Shaping a minibinder for a Streptomyces enoyl-CoA hydratase

The target was an enoyl-CoA hydratase from Streptomyces, a member of an enzyme family known for adding water across a double bond in acyl-CoA molecules. The site combined glycine-rich loops, strands bearing both small and charged side chains, and neighbouring helices.

Target sequence: MSTDPVRIVRHPDGVVELRLDDPGRGNALDLTTAEALRDRAFEVAADPGGAVLLRAPGGSFCVGGDLRSFTGRGAQTGAYVHAVASAAHTAIQALYELPVPLVTAVSGAAAGGGIGLALVGDIVLAARSARFRLAYTAIGLTPDCGASWFLPRLVGPRRAADLILTNRVLTGDDAERWGLVSRCVDDGELDETAHRTATGLAAGATDALRAAKGLLRAGAGDDLRRHLAEEARSIAALADGREAQDRMASFLAPKSVS

Starting binder, 79 residues: SPWASREDADEAVELLFEMMDAFMETMHRLENSDDEDDAEENEEKREEAHEIYDEFMEAYANGDDPDDLRDLLDEMRAI

Predicted complex (target, then binder):
Amino acid sequence: MSTDPVRIVRHPDGVVELRLDDPGRGNALDLTTAEALRDRAFEVAADPGGAVLLRAPGGSFCVGGDLRSFTGRGAQTGAYVHAVASAAHTAIQALYELPVPLVTAVSGAAAGGGIGLALVGDIVLAARSARFRLAYTAIGLTPDCGASWFLPRLVGPRRAADLILTNRVLTGDDAERWGLVSRCVDDGELDETAHRTATGLAAGATDALRAAKGLLRAGAGDDLRRHLAEEARSIAALADGREAQDRMASFLAPKSVS
Amino acid sequence: SPWASREDADEAVELLFEMMDAFMETMHRLENSDDEDDAEENEEKREEAHEIYDEFMEAYANGDDPDDLRDLLDEMRAI
Repeated sequence: MSTDPVRIVRHPDGVVELRLDDPGRGNALDLTTAEALRDRAFEVAADPGGAVLLRAPGGSFCVGGDLRSFTGRGAQTGAYVHAVASAAHTAIQALYELPVPLVTAVSGAAAGGGIGLALVGDIVLAARSARFRLAYTAIGLTPDCGASWFLPRLVGPRRAADLILTNRVLTGDDAERWGLVSRCVDDGELDETAHRTATGLAAGATDALRAAKGLLRAGAGDDLRRHLAEEARSIAALADGREAQDRMASFLAPKSVS
Repeated sequence: SPWASREDADEAVELLFEMMDAFMETMHRLENSDDEDDAEENEEKREEAHEIYDEFMEAYANGDDPDDLRDLLDEMRAI
């Protein structure tokens, strides 16, 4: 029987699901799991379909670094943690750079490195019972997996400091209110809502969605003048394309009576 | 969510964080235990802590009743 902690499921509706599938360990990141995540992220990036869905069955998203693997290593602890972080960070980069929309569905715990993995999505959905905790400084470590980069950009520097320095637990409802996640939904509706969101993106105007995501990523570091130039170039290129012309024509056509 | 109610799901996730904390506190205490006469007993306790942690994580993944999860947390804290 397969013991692969990270799986790819390719759905017929154009959604490619990246599944954290080690629920008995809370999808904890040891070296094996982090390398599997990296390898599956590369595999998804090579053939991402129309949209990607990142989710985890079994009640938690990702509890962060594997606490069992961090104990008992003596002087080799730093080297081991660095290897885990390097593999996980490679996966984060690949997921962040996906050319299609990425939807992340978070239920249960997202802690430590699991925070960064949750936040890499373009659209992040959380169950109301979801809980977010950085936890790094409680065990004498510092944030990784992009957490110190994502948090101030998503919630502002004061809330980011609160989360990182105090390790307070943030609920799914508060995560939505703070802007950490896109939406908070009832627990029983999370899987359906996440899949429906990804399906809608996969069925949408794929060229336009890919370009729009590109503009969002480019704008993170650019000044407004340079960014306006990129927007103008992109919208003009898309307007010349067959997809946009067909959709505009379809939108303007009289509604058929069939 | 493997739990039927929002209340149970909330409780289960809180217990998960408590177990993670209890495991690290227990392992830290046992690693910093100083009496060489206790070394074999502390090794047995570290193994027990790992076993209880693994049992908790499996029970959590299976959607077990929060009362059962709390019993395992109590066992960890008793080490």

The binder's first helix lay across the target's Ala109, Arg131, Arg133 and Leu67, while its second helix met Arg68 and the loops around Arg25 and Gly59. All structures and binding changes here were computed, and none was measured at the bench. Each design was made from the best one so far, called the baseline. Mutations always refer to the binder.

In the Val13→Thr design, predicted recognition of the target was far poorer than in the baseline. Threonine kept valine's contacts with the target's Gly108, Ala109 and Arg131, so these alone did not explain the drop. The two side chains are similar in shape, which suggests that a hydroxyl was unwelcome where a methyl group had been.

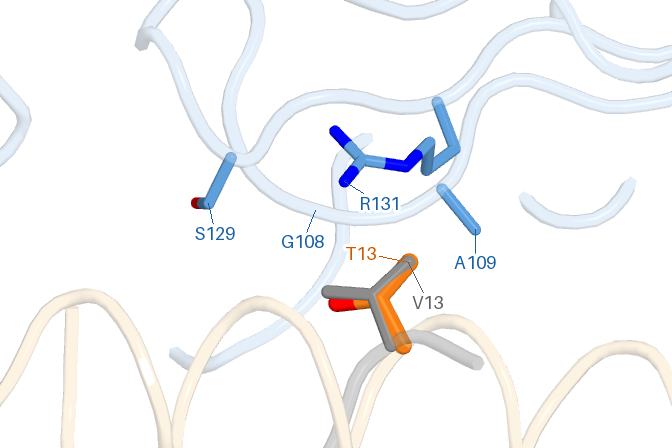
Val13→Thr near the target's Gly108, Ala109 and Arg131, with the old side chain gray, the new one orange and target residues blue. Only one of the repeated predictions is pictured each time, with dashes for its possible hydrogen bonds; the text goes by what most predictions agree on, which may be fewer bonds.

Relative to the baseline, Asp21→Gln made a poorer predicted binder. Aspartate had formed a salt bridge with the target's Arg133, which the neutral glutamine only grazed. The negative charge probably mattered here.

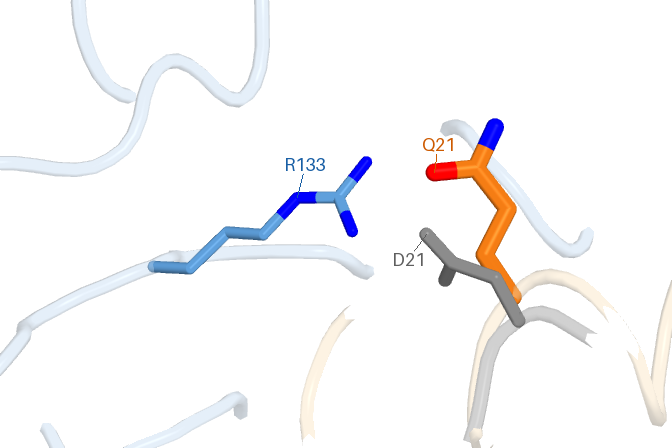
Asp21→Gln beside the target's Arg133.

Incorporating Asp10→Ser, Val13→Leu and Leu16→Ile was predicted to reduce affinity sharply, and the binder could not be placed reliably. Serine could not reproduce Asp10's salt bridge to the target's Arg131, and leucine added bulk against Gly108 and Ala109. Leu16 had made little contact. The damage could not be assigned to any one mutation.

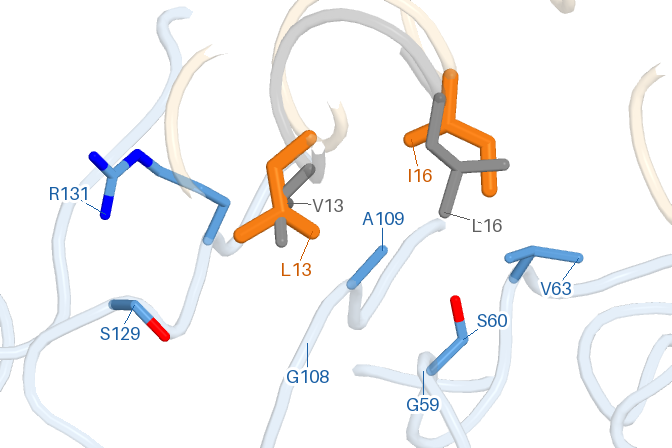
Val13→Leu and Leu16→Ile near the target's Val63, Gly108 and Ala109.

Against the target, the Arg6→Met design performed worse than the baseline in the prediction. Arginine had sat close to the like charge of the target's Arg128, but had also paired with Asp173. Methionine still touched Arg128 and lost the salt bridge, which apparently outweighed any relief from repulsion.

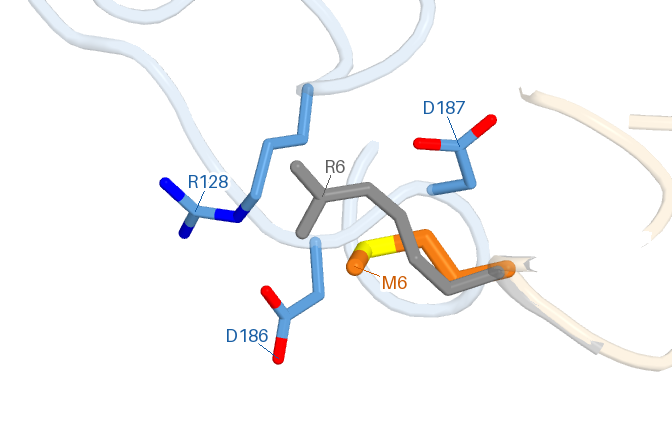
Arg6→Met near the target's Arg128 and Asp187, with the old binder laid onto the new pose.

The predicted outcome of Ala9→Met, Phe23→Leu and Met27→Phe was a loss of binding. Met9 reached the target's Ser129 and Asp187, which alanine had scarcely met, and Phe27 touched Arg68 as well as Thr71. Leu23, however, gave up phenylalanine's contact with Leu67, as did the binder's Met20. New contacts did not add up to a better design.

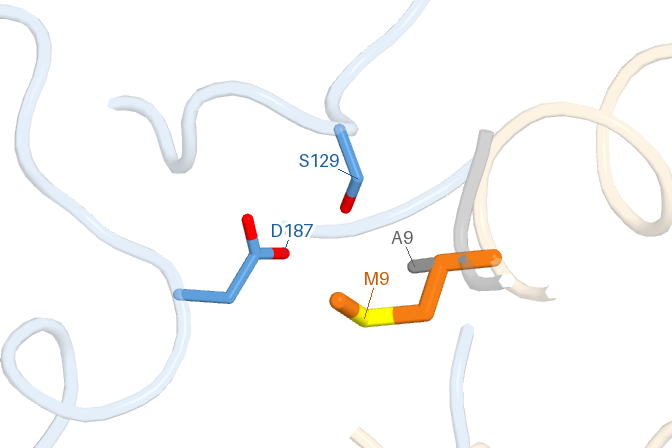
Ala9→Met beside the target's Ser129 and Asp187.

After Phe17→Leu, the binder was expected to hold on about as tightly as the baseline, which was kept. Leucine no longer reached the target's Ala109 and Ala111 but still lay against Arg131, Arg133 and Val169. A smaller hydrophobic side chain seemed sufficient, probably because arginine's long stem offers a nonpolar surface.

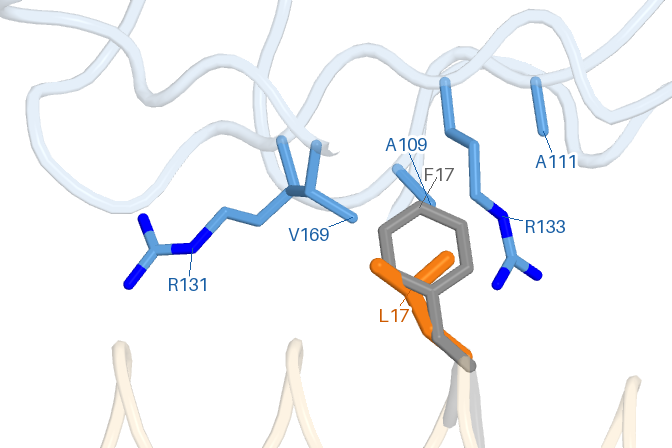
Phe17→Leu among the target's Ala109, Ala111, Arg131, Arg133 and Val169.

With Arg6→His, Asp21→Ser and Glu58→Ser, modelled recognition was poorer than in the baseline. His6 gained a hydrogen bond to the target's Asp187, but the salt bridges to Asp173 and Arg133 both disappeared. Position 58 only brushed Gly24 before and after. The result agreed with the single mutations at positions 6 and 21.

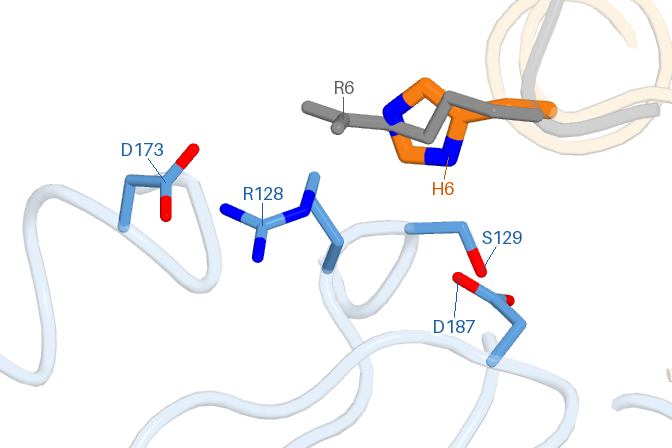
Arg6→His near the target's Arg128, Ser129, Asp173 and Asp187.

Together, Asp54→Gly, Met57→Tyr and Ala61→His made a much poorer predicted binder than the baseline, with no dependable bound arrangement. Glycine removed the salt bridge to the target's Arg68 and may have weakened the helix. Rings also replaced the side chains that had rested on Arg25 and Pro23, so crowding was another possible cause.

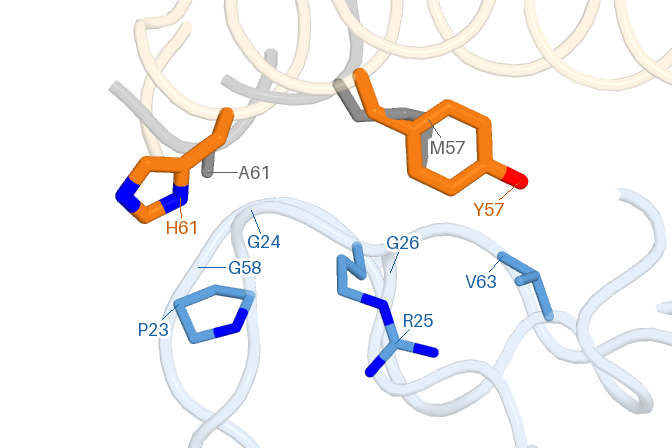
Met57→Tyr and Ala61→His near the target's Pro23, Gly24 and Arg25.

Introducing Met24→His was predicted to leave affinity essentially unchanged, and it was not carried forward. Methionine had touched the target's Leu67, Thr71 and Ile139, whereas histidine kept only Ile139. Neighbouring binder residues also let go of Leu67 and Thr71. The contacts did not explain why this cost so little.

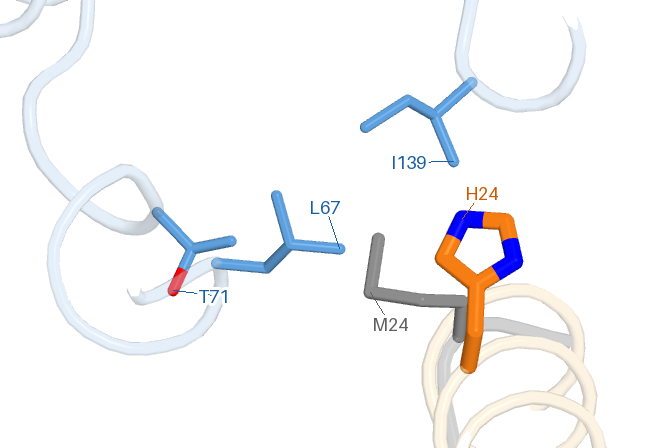
Met24→His near the target's Leu67, Thr71 and Ile139.

The design combining Asp21→Tyr, Met27→Tyr and Ala61→His performed far worse than the baseline in the prediction and found no convincing position on the target. It removed the charge facing the target's Arg133 and introduced rings where the binder had met Thr71 and Pro23. Both designs with His61 had now fared badly, though neither tested it alone.

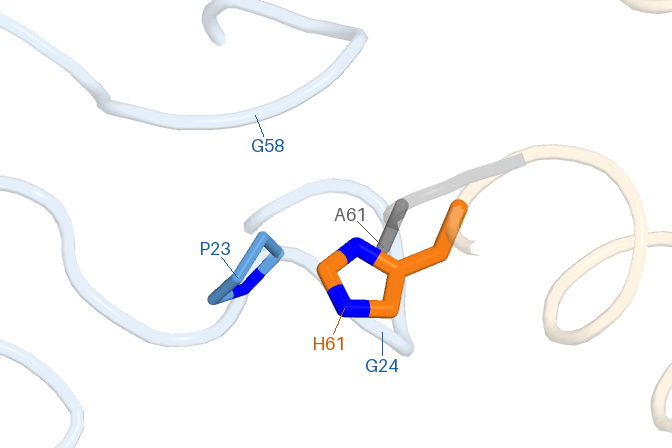
Ala61→His beside the target's Pro23, Gly24 and Gly58.

The computed outcome of Phe17→His was a large loss of binding, leaving the binder's placement uncertain. Phenylalanine had covered the target's Ala109, Ala111, Val169 and the adjacent arginines. Since leucine had been tolerated and this polar ring was not, hydrophobic character seemed more important than aromaticity.

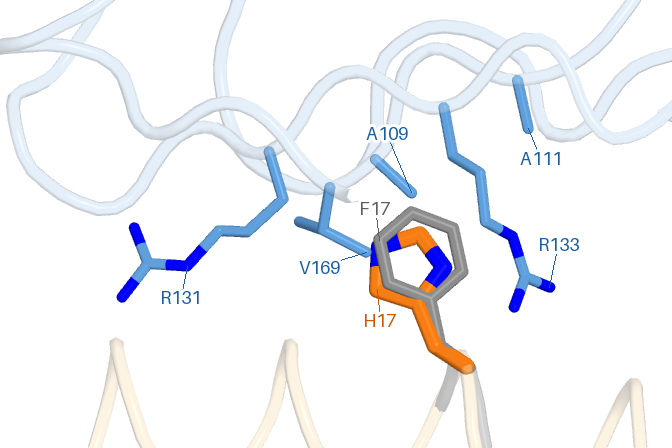
Phe17→His near the target's Ala109, Arg131, Arg133 and Val169, with the variant laid onto the earlier design's pose.

After Tyr60→His, the binder was predicted to hold on more tightly, and this design became the baseline. Tyrosine had hydrogen-bonded to the target's Ser60 and the backbone of Gly59. Histidine lost those bonds but stayed against Gly59, which the binder's Trp3 now touched too. The smaller ring may have let the binder settle more comfortably on this loop.

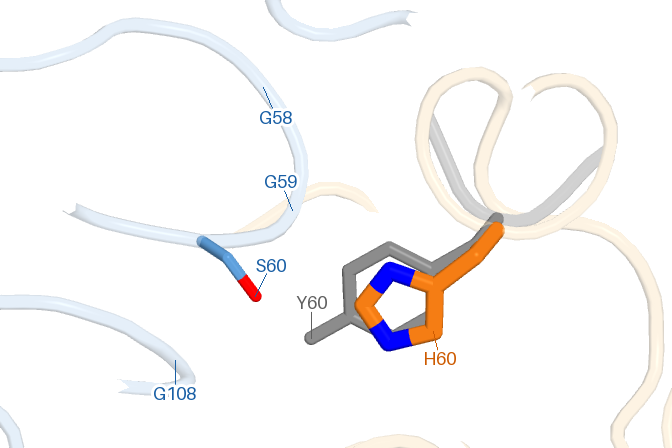
Tyr60→His beside the target's Gly58, Gly59 and Ser60.

In the design with Val13→Ile, Met24→Val and His50→Trp, predicted recognition was poorer than in the new baseline. Ile13 added a contact with the target's Ser129, and Trp50 stayed on Arg68. Val24 lost Leu67 and Thr71, and the binder's Met20, Phe23 and Met57 also shed contacts. Because His24 had lost similar contacts at no clear cost, position 24 could not simply be blamed.

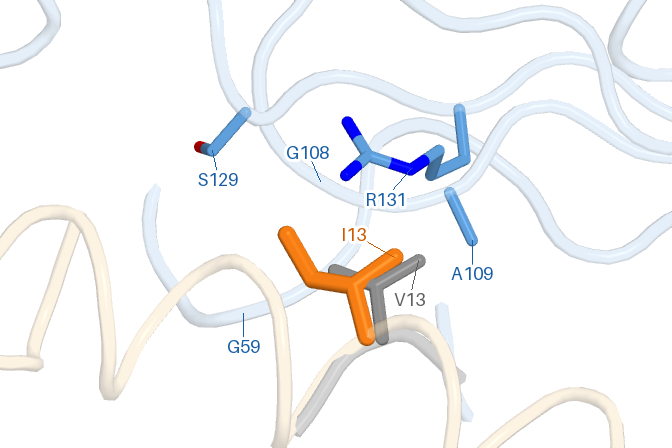
Val13→Ile near the target's Gly108, Ala109, Ser129 and Arg131.

Relative to the baseline, Arg6→Glu, Val13→Ile and His28→Phe gave a weaker predicted binder. Glu6 remained against the target's Arg128 but could not pair with Asp173, and Ile13 slipped off Ala109. A salt bridge from the binder's Glu14 to Arg131 also went. Neither histidine nor phenylalanine at position 28 made lasting contact with the target.

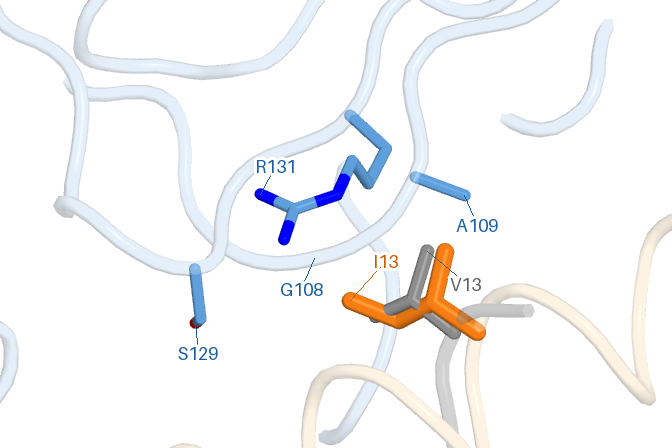
Val13→Ile beside the target's Gly108, Ala109 and Arg131.

Incorporating Leu16→Phe, Phe23→Val and Met57→Ile was expected to reduce affinity greatly, and no trustworthy complex emerged. The design added bulk near the target's Val63, shrank the side chain on Leu67 and Arg68, and put a branched one by Arg25. Valine and isoleucine also suit helices less well than the residues they replaced, so several explanations were possible.

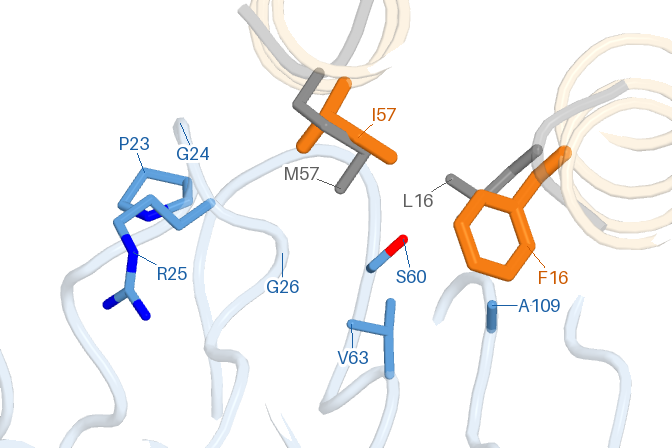
Met57→Ile and Leu16→Phe near the target's Arg25, Ser60 and Val63.

Against the target, the design with His28→Phe, His50→Leu and Ala61→Gly was predicted to perform better than the baseline, and it took that place. Phe28 now lay against the target's Phe70, Thr71, Met248 and Ala249, a largely nonpolar patch suited to its ring. Leu50 kept the contact with Arg68. Gly61 gave up alanine's packing on Pro23, while the binder's Glu58 gained a backbone-to-backbone hydrogen bond with Gly24, perhaps through a closer approach. Phe28 had found no steady partner in the earlier design, so its fit seemed to depend on context, and no mutation earned sole credit.

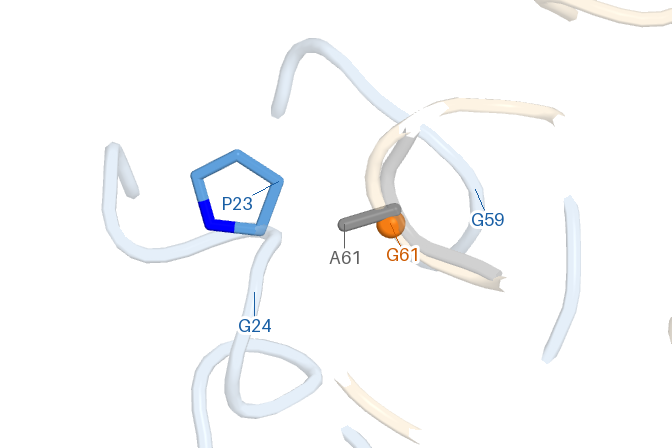
Ala61→Gly near the target's Pro23, Gly24 and Gly59, with the old binder laid onto the new pose.

The predicted outcome of Phe17→Glu was a large loss of binding. Glutamate kept contact with the target's Arg131 and Val169 but lost Ala109 and Arg133, and formed no salt bridge despite the nearby arginines. As with histidine, polarity seemed a poor match for this spot.

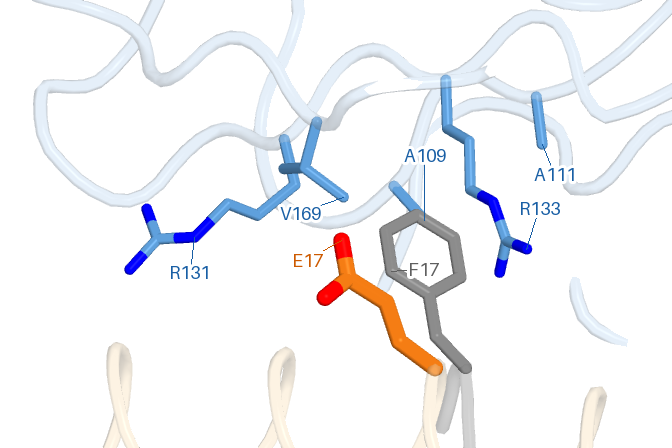
Phe17→Glu among the target's Ala109, Arg131, Arg133 and Val169.

After Met20→Arg, His60→Trp and Gly61→Ser, the modelled binder shifted position and held on far more loosely than the baseline. Arg20 kept methionine's contacts with the target's Val63 and Leu67 and added hydrogen bonds to the backbone of Val63 and Gly65. Ser61 touched Gly24, and Trp60 met Ser60 instead of Gly59, which the binder's Pro2 and Trp3 also left. Crowding at the loops or a charge on a nonpolar patch could each have contributed.

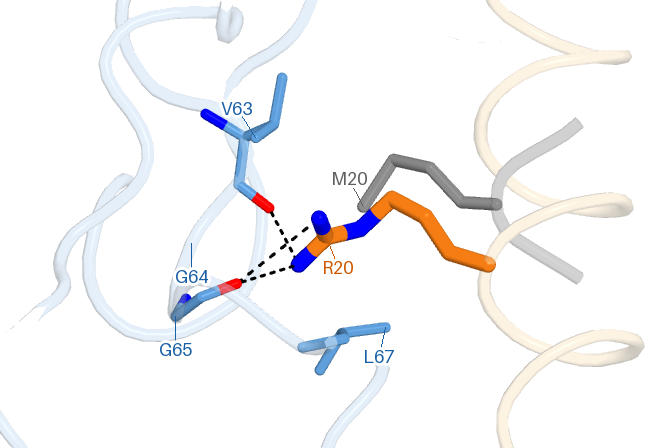
Met20→Arg near the target's Val63, Gly64, Gly65 and Leu67.

The best design overall carried His28→Phe, His50→Leu, Tyr60→His and Ala61→Gly. Its predicted binding was far better than that of the starting binder, and its interface was modelled with confidence.

Final sequence: SPWASREDADEAVELLFEMMDAFMETMFRLENSDDEDDAEENEEKREEALEIYDEFMEAHGNGDDPDDLRDLLDEMRAI

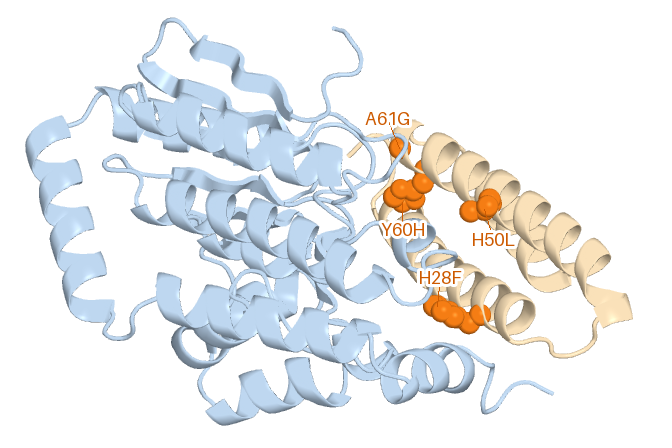
The final complex, with the target pale blue, the binder pale orange and side chains that differ from the start shown as orange spheres.

For this target, the predictions favored a hydrophobic centre on the binder's first helix: valine at position 13 against the target's Gly108 and Ala109, and phenylalanine or leucine at 17 against Val169 and the flanking arginines. Polar replacements at either position were the clearest thing to avoid. Around that centre, they favored keeping binder Arg6 paired with target Asp173, and binder Asp21 with target Arg133. The binder's Asp10 and Asp54 also paired with Arg131 and Arg68, though neither was tested alone.

Further along, the best design placed nonpolar Met20, Phe23 and Leu50 on the target's Val63, Leu67 and Arg68 surface, and Phe28 on the patch around Phe70 and Met248, while position 24 was more forgiving. Beside the glycine-rich loops, the predictions favored histidine over tyrosine at 60 and, on evidence from combined mutations only, glycine at 61, with bulkier residues best avoided there. Extra hydrogen bonds or contacts alone were no reliable guide to stronger predicted binding.